The binder covers a patch of strands and loops, the edge of a helix and the C-terminal tail of its target, the molybdopterin synthase sulfur carrier subunit from Bacteroidota. It is an antibody Fv, with heavy and light chains each numbered sequentially. All structures and binding outcomes here come from computation, not measurement.

Target: MKVRVKYFGMIAESAGRNEEILELEQGFSLKKLKNQQVQKYQIIDPDSVQLAVNQNLNKEVELKDGDEVAFLPPFAGG

Starting design: VH: QITLKESGPTLVKPTQTLTLTCTFSGFDESITAVMDSWIRQPPGKALEWLASILFDNIKAYNPSLKSRLTVTKDTSKNQVVLTMTNMDPVDTATYYCARLELSGMDYWGQGTLVTVSS VL: DIQMTQSPSSLSTSVGDRVTITCRASQDISKYLAWYQQKPGKAPKLLIYDASTLQSGVASRFSGSGSGTDFTFTISSLQPEDVATYFCQQYFGFPLTFGQGTKLEIK

Computed backbone of the complex, before any changes:
Amino acid sequence: MKVRVKYFGMIAESAGRNEEILELEQGFSLKKLKNQQVQKYQIIDPDSVQLAVNQNLNKEVELKDGDEVAFLPPFAGG
Amino acid sequence: QITLKESGPTLVKPTQTLTLTCTFSGFDESITAVMDSWIRQPPGKALEWLASILFDNIKAYNPSLKSRLTVTKDTSKNQVVLTMTNMDPVDTATYYCARLELSGMDYWGQGTLVTVSS
Amino acid sequence: DIQMTQSPSSLSTSVGDRVTITCRASQDISKYLAWYQQKPGKAPKLLIYDASTLQSGVASRFSGSGSGTDFTFTISSLQPEDVATYFCQQYFGFPLTFGQGTKLEIK
């Protein structure tokens, strides 16, 4: 399955890109995706990284072909 | 410099739906917002985060209120709108909108007091 | 959810005094802590982010320190215009959460 991954703020700097398309196995979890990309790009403070799926935080879903996953750093302020 | 202004009803009856609009104005409207948020403060109490819209239209809600909250953004009108269903007297608070910009600047509206009473 | 506990809840001191306010997080939040000033009848103003970084335009008498769970906010020499309530806020994760605040008054 193909998933579009987007990187924001300092995470994009670490990745050296704003987005990429990944080909993943069927049933690939959000947790596994997070851990894989955090390790790949040496993202600091990995527990602070939040993932949004199709523009929704707090979504526990199985990834599907065509999904968009955003890697969000902490944002100070209101 | 950006100015934020909350607008909507100041008195709401229990069970009604509250709709608040945050209107942004200023000379630097081309500056991309990182996050627009709604925060409330009951009289004499702590601030409580309600909802945010991040760039790329990513939405986040306070999980204790998620079923009651909807946040939307209309960039053509420079507005962010909060809808909160099933209002109760415990929801009486000053409601703020706020914007975090790419520059790191943090802007807040003056707030609007919403009283929920029979 | 990450709870933020501030102490003291209120403080009364003299102009020129050093002021210290503490904030404790219920879990490790790294450096992702902000300090806000809220004057009566006004919205909060961001003073410090990332635990210790001064926001642009904020007076140098304000400072912050700490990492993990224990954080300190300091005013090196209290000025009359510093009468306000001060809040910490964590942004390590959603939901974003605030401390209950510390009301600062001048004797």

At the start, heavy CDR-H2 lies against target Phe8, Gln55, Leu57 and Leu72, while both chains meet the tail, Pro74 to Gly78. Each variant is made from and compared with the reference, the best design so far.

Q: Heavy Leu100, in CDR-H3, rests against target Phe75. What follows from changing Leu100 to Met?

A: The variant is far inferior by the score, and no reliable pose emerges. Both side chains are hydrophobic, so methionine's extra reach or flexibility may be responsible.

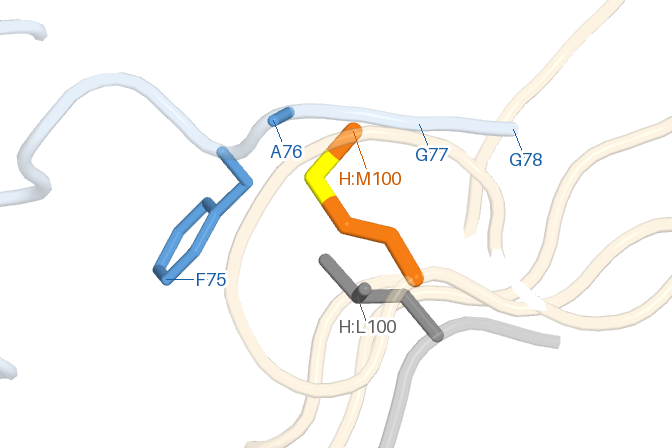
Heavy Leu100 to Met, overlaid on the reference pose, with the old side chain gray, the new one orange and target Phe75 to Gly78 blue. These views use one predicted model apiece and draw its polar contacts as dashes; some don't hold up in repeat predictions, and the text doesn't count them.

Q: Heavy Asp106, in CDR-H3, grazes target Gly77 and Gly78. How does Asp106 to Glu fare?

A: Predicted affinity is essentially unchanged, and the reference stays. Glutamate keeps the charge and brushes Gly77. Light Leu46 and Tyr49 gain contacts with the tail while heavy Ser37 and Ala98 lose theirs, perhaps an even trade.

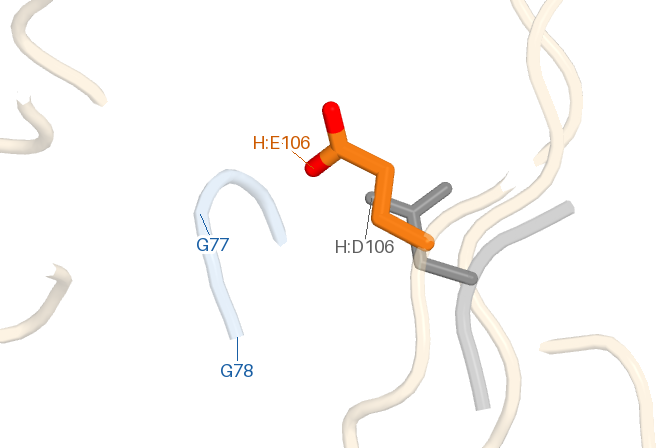
Heavy Asp106 to Glu, beside target Gly77 and Gly78.

Q: Heavy Ile58, in CDR-H2, sits against target Ala52, Gln55 and Leu72. What does Ile58 to Gln do?

A: It is predicted to destabilize the complex greatly, and the binder cannot be placed with confidence. A polar amide probably suits this largely hydrophobic patch poorly.

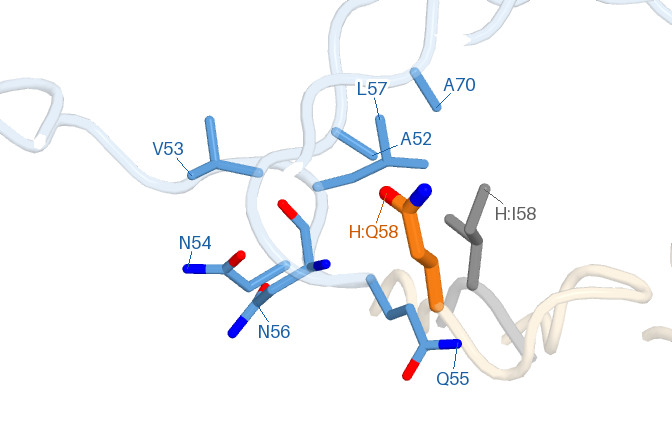
Heavy Ile58 to Gln, overlaid on the reference pose, with target Ala52 to Leu57 and Ala70.

Q: Heavy Leu100 still contacts target Phe75 in the reference. What about Leu100 to Ala?

A: This edit is expected to enhance affinity, and the variant becomes the reference. Alanine meets target Gly77, as heavy Asp106 now does too. A compact side chain may let the tail settle closer to CDR-H3.

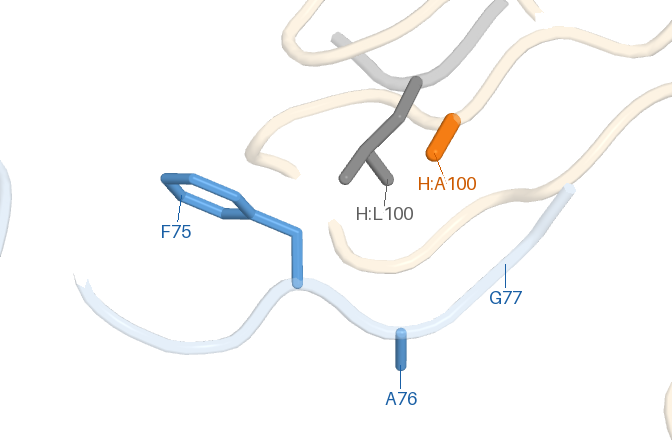
Heavy Leu100 to Ala, with target Phe75, Ala76 and Gly77.

Q: Light Tyr91, in CDR-L3, lies along target Pro74, Phe75 and Ala76. How does Tyr91 to Met compare?

A: It is far superior by the score and is carried forward. Methionine only skims Pro74 and Phe75, and the pose shifts. Heavy Ala33 now contacts target Gly77 and Gly78, with a backbone hydrogen bond to the latter, while heavy Leu54, Ile58 and Ala100 leave target Phe75, Ala52 and Gly77, respectively. Removing the rigid ring plausibly frees the tail to reach CDR-H1.

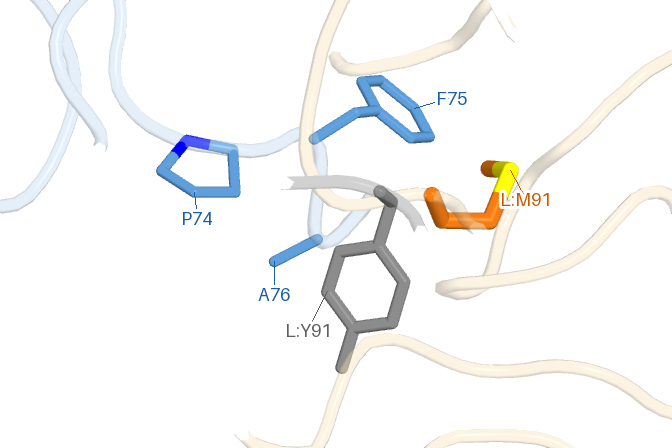
Light Tyr91 to Met, with target Pro74, Phe75 and Ala76.

Q: Heavy Leu102, in CDR-H3, lightly touches target Phe75, Ala76 and Gly77. What is the effect of Leu102 to Lys?

A: It is expected to reduce affinity sharply. Lysine keeps those faint contacts, but heavy Ala33 loses target Gly78 and heavy Phe55 loses target Leu72. A charge beside this nonpolar stretch may disturb the fit.

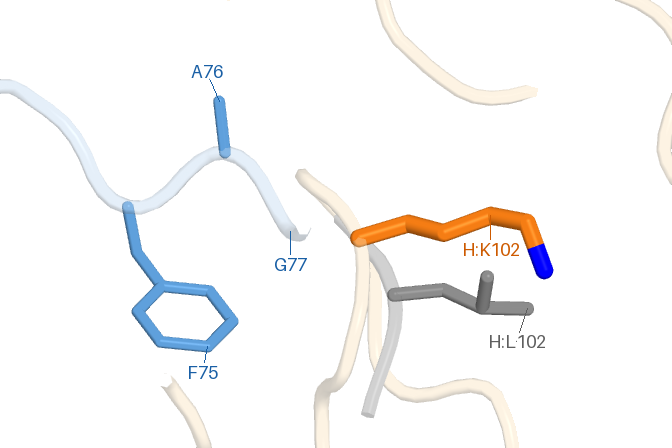
Heavy Leu102 to Lys, near target Phe75, Ala76 and Gly77.

Q: In the current reference, heavy Ala100 contacts target Phe75. What comes of Ala100 to Thr?

A: The edit is predicted to destabilize the complex severely, leaving no dependable pose. Size alone is an unlikely explanation, since the larger leucine gives a pose in the starting design. Shape may also matter, with threonine's polar branch near the backbone and methionine's long chain each fitting badly.

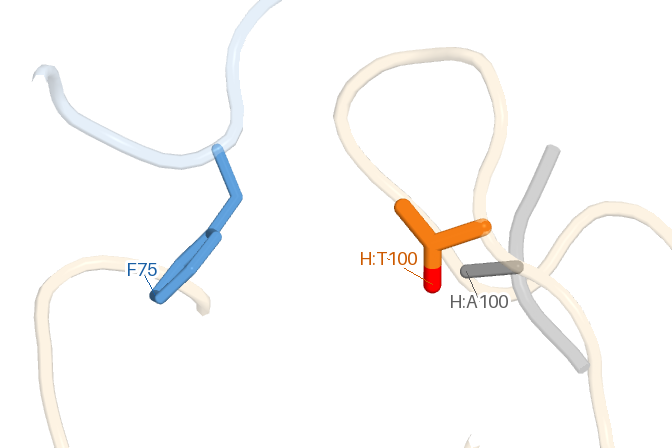
Heavy Ala100 to Thr, with target Phe75.

Q: Light Phe94, in CDR-L3, leans on target Leu57 and makes a backbone hydrogen bond to target Gln50. How does Phe94 to Ser fare?

A: By the score, it is much inferior. Serine keeps the hydrogen bond but trades Leu57 for target Phe75, which light Met91 and heavy Leu54 also engage. Heavy Ala33 lets go of the tail. The new contacts apparently cannot offset these losses.

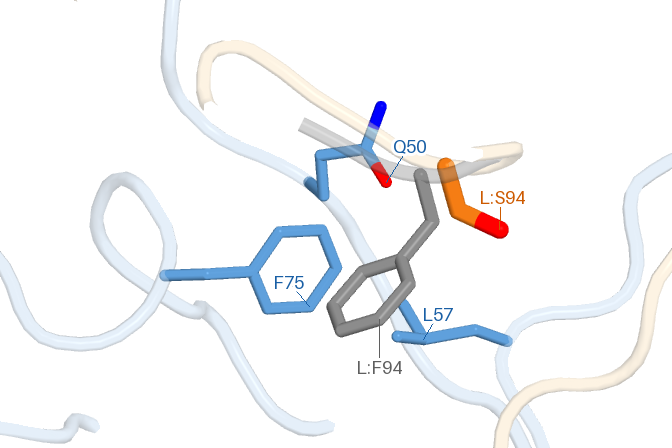
Light Phe94 to Ser, with target Gln50, Leu57 and Phe75.

Q: Heavy Glu101, in CDR-H3, has marginal contact with target Ala76, Gly77 and Gly78. What does Glu101 to Phe do?

A: A large reduction in affinity is expected, and the binder's placement becomes uncertain. The old contacts do not explain this, though replacing a charge with a bulky ring could reshape the loop.

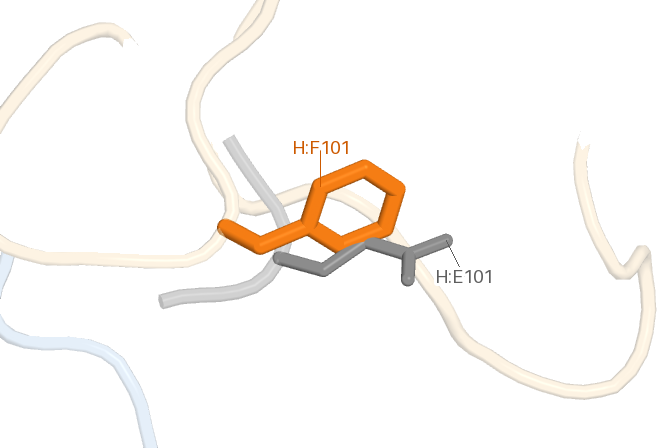
Heavy Glu101 to Phe, with no target residue near enough to draw.

Q: Heavy Ser103, in the same loop, brushes target Phe75 and Ala76. What follows from Ser103 to Ile?

A: This variant is far inferior by the score and yields no trustworthy pose. The loop may need a small or polar residue here to hold its shape.

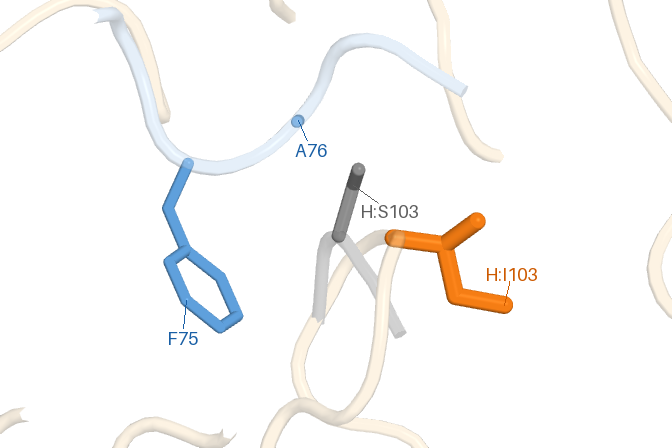
Heavy Ser103 to Ile, beside target Phe75 and Ala76.

Q: Heavy Met35, in CDR-H1, presses against target Phe75. How does Met35 to Phe compare?

A: Strong destabilization of the complex is predicted. The new ring still meets Phe75, but heavy Ala33 parts from target Gly78 and heavy Phe55 from target Leu72. A broader, stiffer side chain may push the tail out of position.

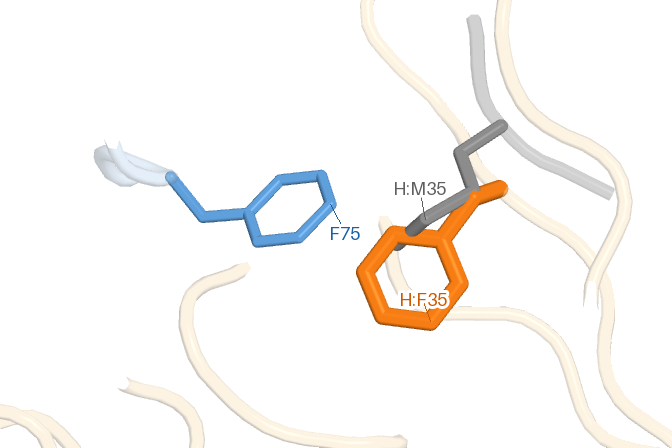
Heavy Met35 to Phe, with target Phe75.

Q: Light Phe94 holds target Leu57 by its ring and target Gln50 through a backbone hydrogen bond. What about Phe94 to Gly?

A: It is expected to reduce affinity greatly, and no convincing pose is found. Like serine, glycine removes the hydrophobic cover from Leu57, a likely shared cause, and it may also loosen the loop.

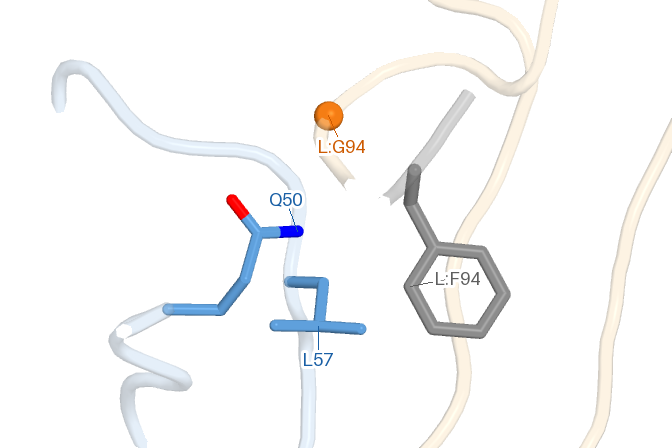
Light Phe94 to Gly, with target Gln50 and Leu57.

Q: Heavy Lys59, in CDR-H2, hydrogen bonds backbone to backbone with target Gln55 and Leu57. What is the effect of Lys59 to Asp?

A: The result is markedly inferior by the score. Those bonds persist, heavy Leu54 gains target Phe75, and light Tyr32 bonds to target Asp45, but heavy Ala33 loses the tail. Local contacts offer no explanation, though the reversed charge might alter how the binder sits.

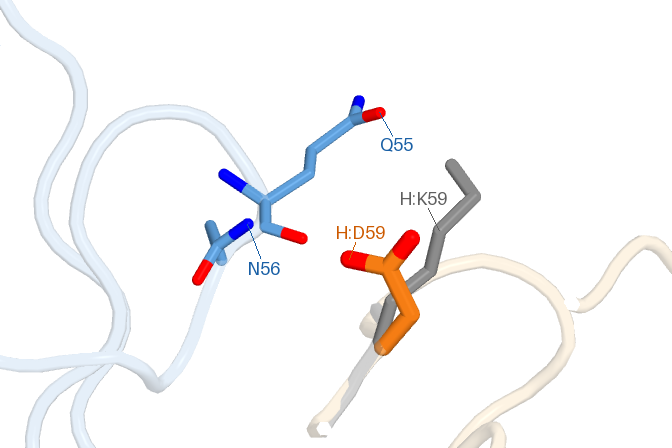
Heavy Lys59 to Asp, near target Gln55 and Asn56.

Q: Heavy Asn57, also in CDR-H2, just reaches target Gln55. What comes of Asn57 to Leu?

A: The edit is predicted to destabilize the complex substantially. Leucine makes fuller contact with Gln55, yet heavy Ala33 separates from target Gly77 and Gly78. Asparagine often supports tight turns, so its value may lie in shaping the loop.

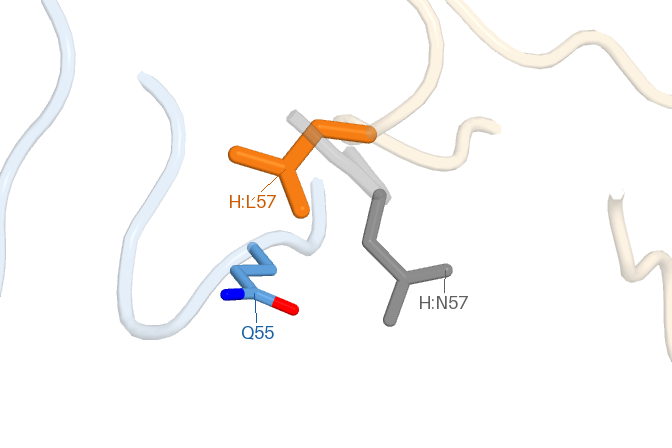
Heavy Asn57 to Leu, with target Gln55.

Q: Heavy Ser103 sits at the fringe of target Phe75 and Ala76. How does Ser103 to Phe fare?

A: Expected affinity is much reduced, with no credible pose. As with isoleucine, a larger hydrophobic group seems to suit this loop position poorly.

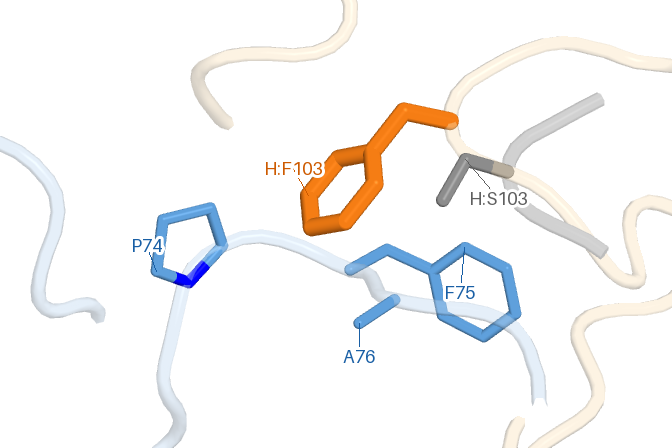
Heavy Ser103 to Phe, with target Pro74, Phe75 and Ala76.

Q: Light Gly93, in CDR-L3, makes glancing contact with target Gln50. What does Gly93 to Ile do?

A: It is predicted to stabilize the complex, and the variant becomes the reference. Isoleucine lies against target Ser48 and Gln50, and light Phe94 adds packing against Gln50. The new side chain probably fills space that glycine leaves empty.

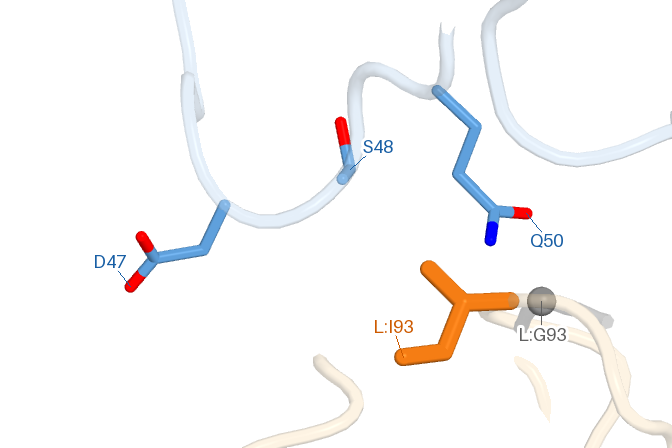
Light Gly93 to Ile, with target Asp47, Ser48 and Gln50.

The best design overall combines heavy Leu100 to Ala, light Tyr91 to Met and light Gly93 to Ile. It is far superior to the start by the score, and its interface is modelled with confidence.

Final design: VH: QITLKESGPTLVKPTQTLTLTCTFSGFDESITAVMDSWIRQPPGKALEWLASILFDNIKAYNPSLKSRLTVTKDTSKNQVVLTMTNMDPVDTATYYCARAELSGMDYWGQGTLVTVSS VL: DIQMTQSPSSLSTSVGDRVTITCRASQDISKYLAWYQQKPGKAPKLLIYDASTLQSGVASRFSGSGSGTDFTFTISSLQPEDVATYFCQQMFIFPLTFGQGTKLEIK

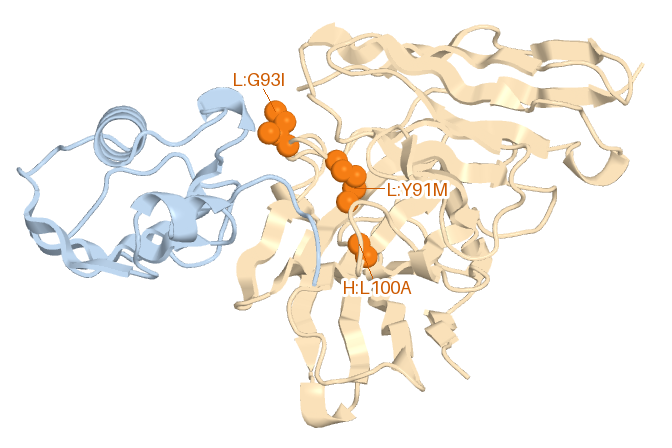
The final complex, with the target pale blue, the binder pale orange and the side chains that differ from the start as orange spheres.

The predictions favor hydrophobic cover for target Phe8, Leu57 and Leu72, supplied by heavy Phe55 and Ile58 and light Phe94, with light Ile93 extending the packing to target Ser48 and Gln50. Polar contacts border this patch: heavy Asp56 forms a salt bridge with target Lys6, and heavy Lys59 pairs with the backbone of target Gln55 and Leu57. Heavy Phe55 and Asp56 are never edited, so their roles rest on contacts alone.

Around the tail, the predictions favor alanine at heavy 100 and flexible methionines at heavy 35 and light 91, an arrangement that accommodates target Phe75 while target Gly78 bonds to heavy Ala33. They disfavor glutamine at heavy 58, a small residue at light 94, lysine at heavy 102 and aspartate at heavy 59. They also disfavor bulky hydrophobic replacements for heavy Asn57, Glu101 and Ser103, even though these polar residues scarcely meet the target.